The target was a CHAD domain-containing protein from Desulfovibrionaceae: MLAWLRKKWRHLADKRHLAREIHPETFRTMAAELAELAEVASKVRPEEQAFLLKARRIRREMQELGRMAARPEFRMLPSQKRLELRESLLSSREQLLKTLYDAPVVTTTRQ

The starting binder was an antibody Fv: VH: QVQLVQSGAEVKKPGASVKVSCKAFGYISIFSSIHWVRQAPGQGLEWVGWINPNTGRTNYAQKFQGRVTMTRDTSISTAYMELSRLRSDDTAVYYCARDTFRPFALDIWGQGTMVTVSS VL: DIQMTQSPSSVSASVGDRVTIACRASESIIIFLNWYQQRPGKAPQLLIYAASNLQSGVPSRFSGSGSGTDFTLTINSLQPEDFATYYCQQSYTSPYTFGGGTKLEIK

Predicted structure:
């Protein structure tokens, strides 16, 4: 009896964790974080025109993700599709973080 | 703006393999998946699969599972589709196309690559 | 796999006519349906995404409607450049299947 209850509670906890990871608000939060990371990255590399363009487009796409995640239809997407989107966001976050780690030191004076 | 440029036409014998390239020029979204869609002469569109060039993850239609391999080279913004053990009914134009999370649609297409499989 | 059935398979019409094309999914895809136009010898081009949203640069004479399993593409006041083949595609779940196509021919 107790072992059966423990197994059932672990299964329910796993479902709650998955639901939070793909909840529309989680995507809106991640989109805001990536938009901010792209903004910061553009400031540490202000002289690279191709990178500035990429950062602006990433910020635009994060705004669009935020709008899409707010639509009721987003919750109706299969869990697998939303997990694929989450993996893309996490990969992109890691790429932006690597860019920040490799960037020159940002000065207090701007041109 | 964004363009997808594919490799040139290929002529292959049955049993061979073909590898088609799709080079992206311009902006590549972090959410972009590159889809591959084929069209046999006089026929409709058939979805083959996709690759996410950022993660390297792939998804293939069951019909092609075990015969298709999609890869990418991020250093040159290029996706690849390789189809093995070719048959005459694999003769088609193969398109690559970009998908973004909005609108979950293929909004930019390559020009197509004709692959002819003949004895 | 979700099967997409288009009807009719072909239609003859004149410039200025109004044409409707139907697409039916074998199970609900909510609103996750796209429409493409393919002119002879050319790659397909996106017309409509998410059932009813017009892609940037697409003329307003194109419209899409429907949800669930039944979807319609409408072309008002046909122009010479509209004679092409039209495909629906579900974008709800993999594999992302296409309809069989509808060829729109000049009468």

The site was mostly helical. It offered hydrophobic side chains (Met62, Leu65, Met68, Met76, Leu85, Leu89), charged ones (including Glu61, Glu64, Lys81, Glu84, Glu87) and polar ones (Ser88, Ser92, Gln95), with Leu77 and Pro78 in a loop. Numbering runs sequentially along each chain and follows no antibody scheme. All structures and binding effects here were computed, so they are presumably reasonable estimates, but none was measured.

Round 1 made the heavy-chain replacement p.Ile30Lys, which roughly tied with the starting design on predicted affinity. In CDR-H1, the isoleucine had only grazed target Glu61, Met62, Ser88 and Ser92. Lysine hydrogen-bonded to target Gln95 and, through its backbone, to Ser92. However, the pose shifted and heavy-chain Tyr27 lost its hold on target Glu61, so gains and losses may have cancelled. The starting design remained the current lead.

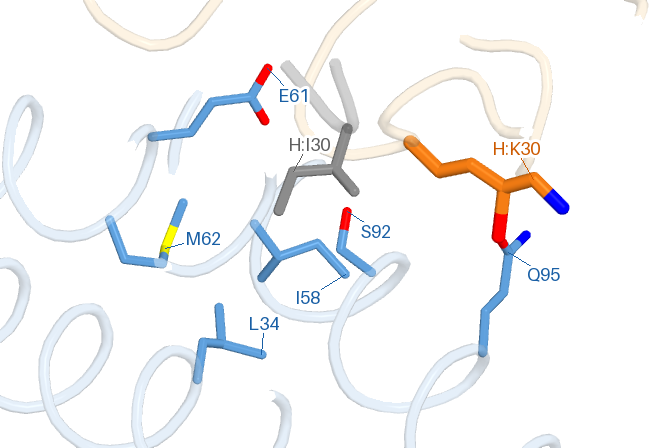
Heavy-chain p.Ile30Lys is shown with the old side chain in gray, the new one in orange and target residues, including Glu61, Ser92 and Gln95, in blue. Each close-up shows one of several predicted models, with close polar atoms joined by dashes; the text follows the consensus of the predictions, so the two can differ.

In round 2, the light-chain p.Phe32Lys variant was expected to bind far more weakly than the current lead. This CDR-L1 phenylalanine had rested against target Leu77, and a charged side chain probably suited that hydrophobic spot poorly. The variant could not be placed reliably on the target, so its contacts were unknown, and it was set aside.

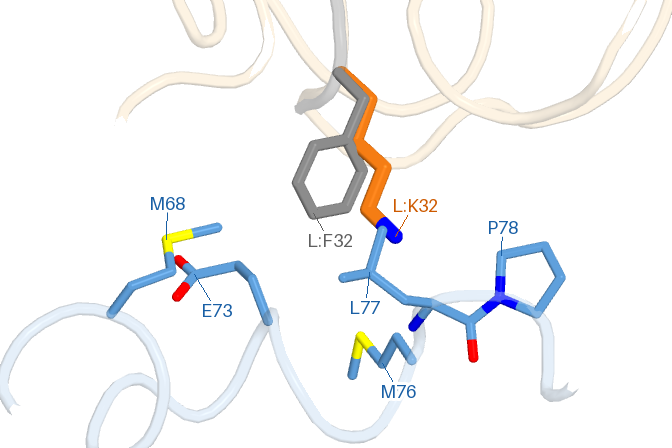
Light-chain p.Phe32Lys is laid onto the earlier design's pose, near target Met76, Leu77 and Pro78.

In round 3, light-chain p.Ile30Tyr was predicted to be neutral for binding. The larger ring turned a glancing CDR-L1 contact with target Met76 into closer packing, while heavy-chain Phe31 came away from target Ser88. The exchange brought no clear benefit, and isoleucine stayed.

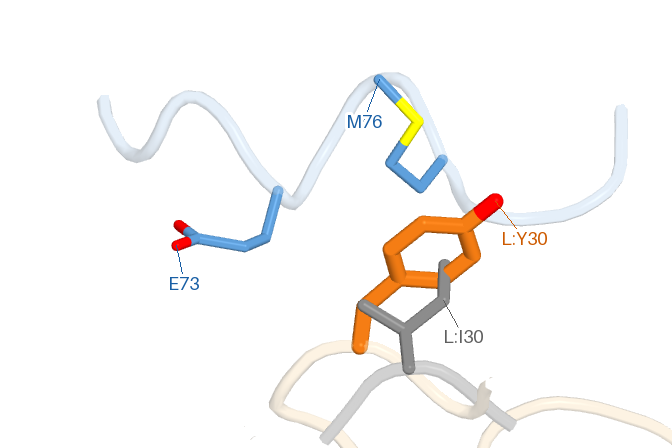
Light-chain p.Ile30Tyr is shown with target Glu73 and Met76.

Round 4 tried heavy-chain p.Asn52Lys, a keeper that was predicted to bind better. The CDR-H2 asparagine had hydrogen-bonded to target Ser88, whereas lysine lay against target Glu84 and formed a salt bridge with it. A long, positive side chain plausibly suited this acidic stretch of helix. Hydrogen bonds also appeared from heavy-chain Asn54 to the target Ser88 backbone and from light-chain Tyr96 to target Lys81. The variant became the current lead.

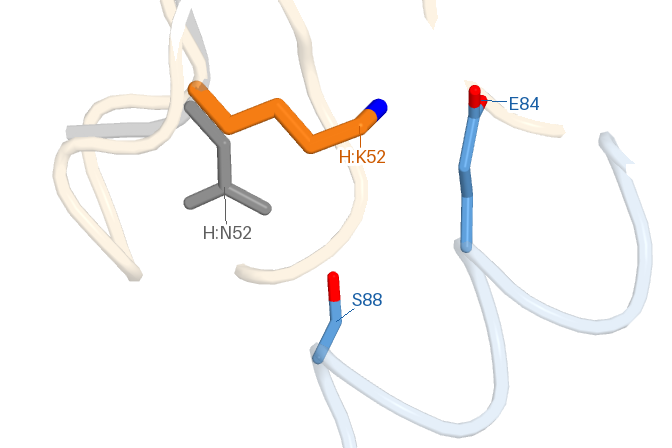
Heavy-chain p.Asn52Lys is shown with target Glu84 and Ser88.

In round 5, light-chain p.Ile31Tyr beat the current lead on predicted affinity. Both side chains packed against target Met76 from CDR-L1, but tyrosine also hydrogen-bonded to the backbone of target Glu73. Its broad ring, its polar tip or both may have helped, and the replacement was carried forward.

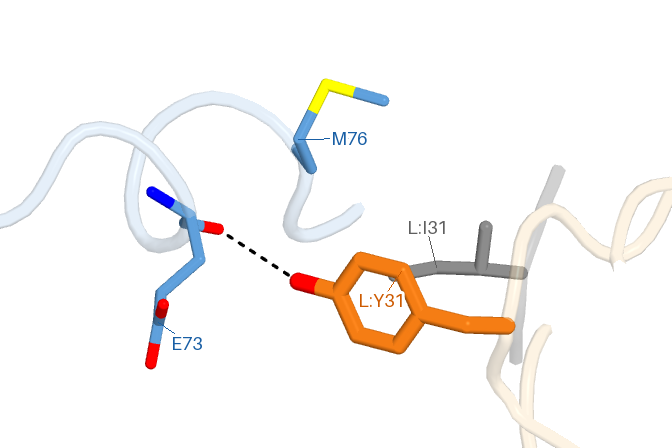
Light-chain p.Ile31Tyr is shown with target Glu73 and Met76.

Round 6 introduced heavy-chain p.Pro103Asn, and the variant was expected to bind far more tightly than the current lead. Neither residue at this CDR-H3 position kept a stable contact with the target. Elsewhere, heavy-chain Asn54 gained a hydrogen bond to target Ser92, and light-chain Tyr31 lost its bond to target Glu73. These contacts did not explain so large a gain, although removing proline's backbone constraint may have let the loop settle differently. The asparagine was kept.

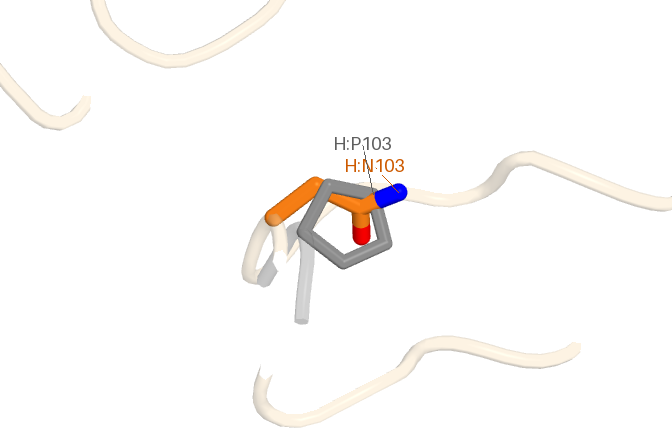
Heavy-chain p.Pro103Asn is shown with no target residue near enough to be drawn.

In round 7, heavy-chain p.Ser29Asn was predicted to be strongly detrimental to binding. The CDR-H1 serine had hydrogen-bonded to target Glu61, but asparagine merely pressed against it. Heavy-chain Asn54 also lost its hydrogen bonds to target Ser92 and Gln95. Although both side chains are polar, the longer amide apparently could not reproduce the geometry of the small hydroxyl, and serine stayed.

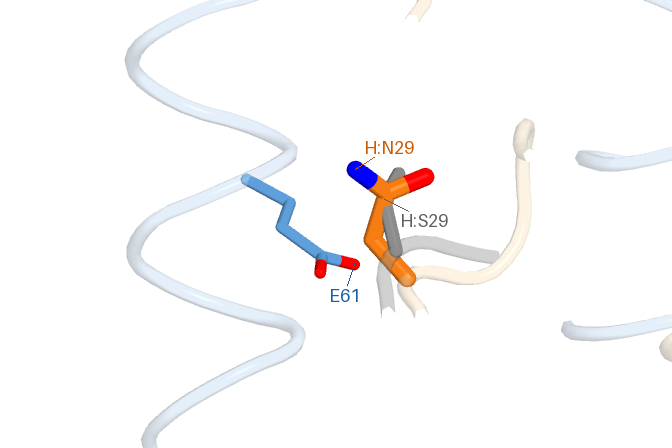
Heavy-chain p.Ser29Asn is shown with target Glu61.

Round 8 tried heavy-chain p.Phe104Ser, which was dropped for weaker predicted binding. The CDR-H3 ring had lain against target Leu77 and Lys81, while serine offered only a hydrogen bond to that lysine. Heavy-chain Arg102 picked up packing with target Met68, but heavy-chain Phe101 lost it with target Leu65. The polar contact seemingly did not repay the lost hydrophobic surface.

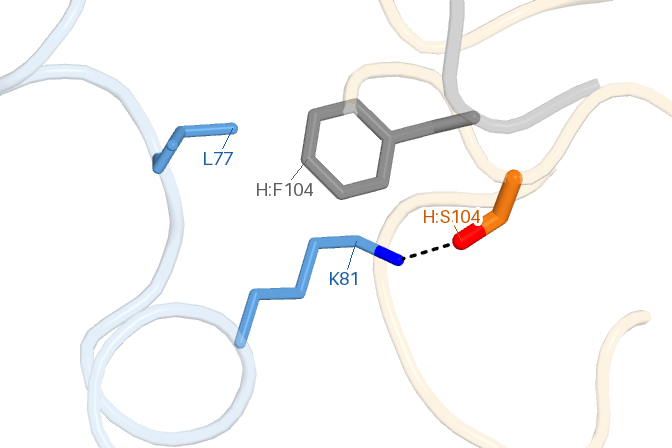
Heavy-chain p.Phe104Ser is shown with target Leu77 and Lys81.

In round 9, light-chain p.Tyr31Ile, a return to the starting residue, lost to the current lead on predicted affinity. Tyrosine had packed against target Met76, whereas isoleucine leaned on Glu73. Light-chain Ile30 and Phe32 took up contact with target Met76, but the phenylalanine left target Pro78, and heavy-chain Asn54 lost bonds to target Ser92 and Gln95. Tyrosine was retained. Its own hydrogen bond had already gone in round 6, which suggested that its shape mattered in seating the binder.

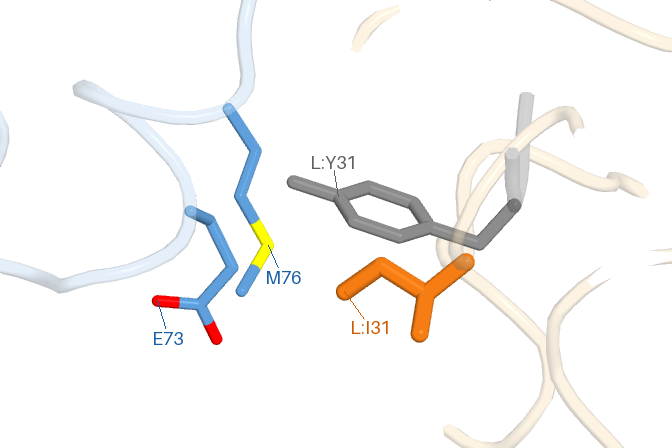
Light-chain p.Tyr31Ile is shown with target Glu73 and Met76.

In round 10, the heavy-chain p.Phe101Ala variant was expected to bind more weakly than the current lead. This CDR-H3 phenylalanine had covered target Glu64, Leu65, Met68 and Leu85, while alanine scarcely reached the latter two. A lone methyl group probably left this largely hydrophobic patch underfilled, and the replacement was discarded.

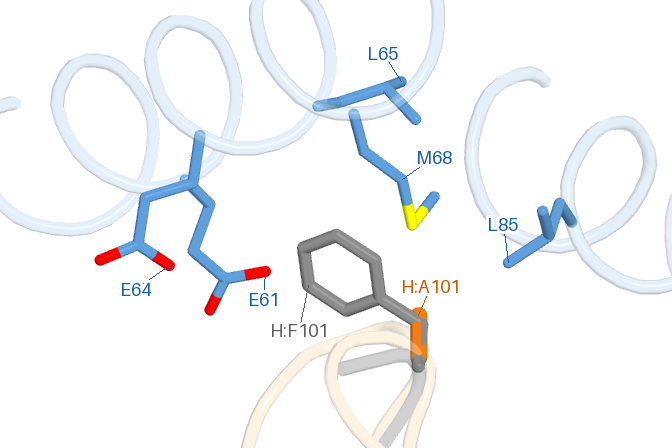
Heavy-chain p.Phe101Ala is shown with target Glu64, Leu65, Met68 and Leu85.

In round 11, light-chain p.Ile30Leu was predicted to have little effect on binding. Leucine, like isoleucine, only brushed target Met76. Together with the tyrosine of round 3, this pointed to a tolerant position at the rim of the interface. The current lead was unchanged.

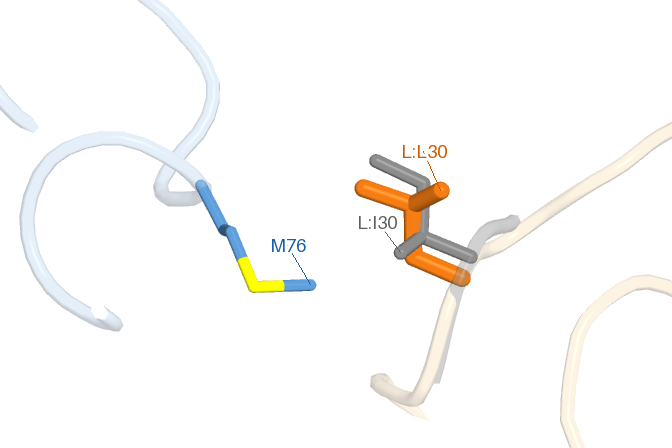
Light-chain p.Ile30Leu is shown with target Met76.

Round 12 tried heavy-chain p.Phe31Ile, which was dropped because its predicted binding was far worse. From CDR-H1, phenylalanine had spanned target Met62, Leu65, Leu85, Ser88 and Leu89. Isoleucine no longer reached Met62 or Leu65. Despite some new packing elsewhere, the salt bridge from heavy-chain Lys52 to target Glu84 disappeared, as did hydrogen bonds to target Ser88 and Gln95. Hydrophobicity alone seemed insufficient without the reach of the ring.

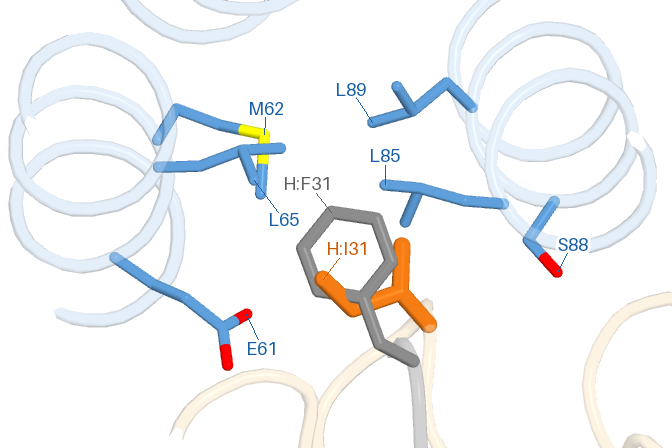
Heavy-chain p.Phe31Ile is shown with target Met62, Leu65, Leu85, Ser88 and Leu89.

In round 13, heavy-chain p.Phe101Met drew about level with the current lead on predicted affinity. Methionine preserved the packing against target Glu64, Leu65, Met68 and Leu85. Read alongside the alanine result, this suggested that the position needed hydrophobic bulk, whether aromatic or not. With no gain to carry forward, phenylalanine stayed.

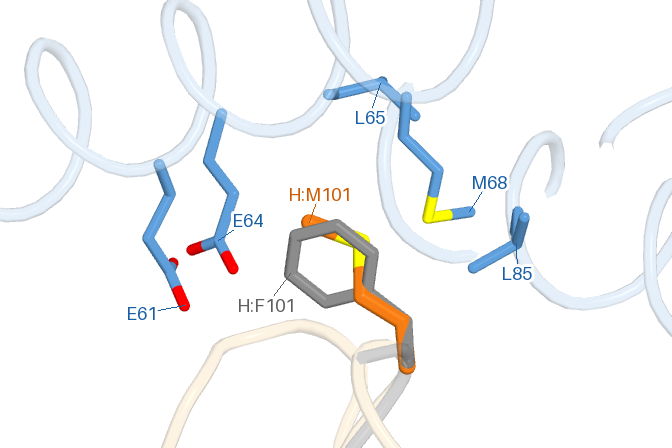
Heavy-chain p.Phe101Met is shown with target Glu64, Leu65, Met68 and Leu85.

In round 14, the light-chain p.Tyr92Met variant was expected to bind about as tightly as the current lead. The CDR-L3 tyrosine had sat against target Pro78, while methionine only skimmed Pro78 and Lys81. That ring contact therefore appeared to contribute little, and the replacement was not adopted.

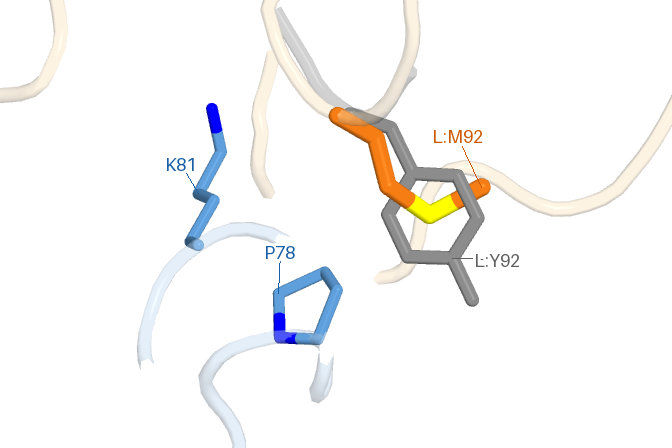
Light-chain p.Tyr92Met is shown with target Pro78 and Lys81.

In round 15, heavy-chain p.Arg102His was predicted to harm binding severely. The CDR-H3 arginine had formed a salt bridge with target Glu64. Histidine, shorter and mostly uncharged, packed against that glutamate and hydrogen-bonded to it instead. The pose shifted, with heavy-chain Tyr27 leaving target Glu61 and meeting target Lys54, and heavy-chain Ile30 losing its backbone bond to target Ser88. The charge pair may have held the binder in register, and arginine was retained.

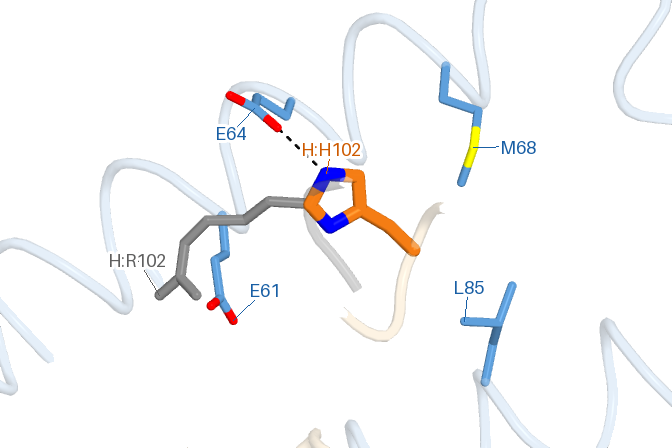
Heavy-chain p.Arg102His is shown with the old binder laid onto the new pose, near target Glu61, Glu64, Met68 and Leu85.

The best design overall was the lead from round 6, which carried heavy-chain p.Asn52Lys and p.Pro103Asn with light-chain p.Ile31Tyr. It was predicted to bind far better than the start, and its interface was modelled with confidence.

Its sequence was: VH: QVQLVQSGAEVKKPGASVKVSCKAFGYISIFSSIHWVRQAPGQGLEWVGWIKPNTGRTNYAQKFQGRVTMTRDTSISTAYMELSRLRSDDTAVYYCARDTFRNFALDIWGQGTMVTVSS VL: DIQMTQSPSSVSASVGDRVTIACRASESIIYFLNWYQQRPGKAPQLLIYAASNLQSGVPSRFSGSGSGTDFTLTINSLQPEDFATYYCQQSYTSPYTFGGGTKLEIK

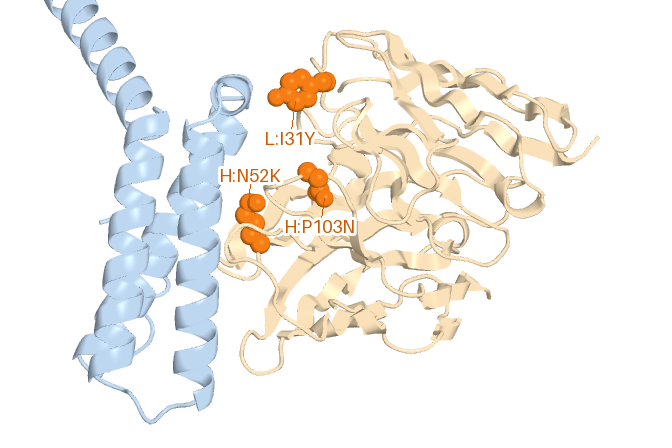
The whole final complex is shown with the target in pale blue, the binder in pale orange and the side chains that differ from the start as orange spheres.

For this target, the predictions favored large hydrophobic side chains over the nonpolar patches. Heavy-chain Phe31 reached from target Met62 to Leu89, and either phenylalanine or methionine at heavy-chain position 101 covered target Leu65, Met68 and Leu85. Heavy-chain Phe104 and light-chain Tyr31 and Phe32 supplied rings for the stretch from target Met76 to Lys81.

Around this packing, the predictions favored long, positive side chains facing glutamates, with heavy-chain Lys52 at target Glu84 and heavy-chain Arg102 at target Glu64. They also preferred the small hydroxyl of heavy-chain Ser29 at target Glu61, and asparagine over proline at heavy-chain position 103, probably for an indirect reason. Heavy-chain Tyr27, Asn54 and Arg57 made further polar contacts but were never varied, while light-chain positions 30 and 92 tolerated the replacements tried. The changes to avoid, on these predictions, were shrinking the rings at the main hydrophobic contacts, putting lysine against target Leu77, enlarging the serine beside target Glu61 and giving up the charge opposite target Glu64.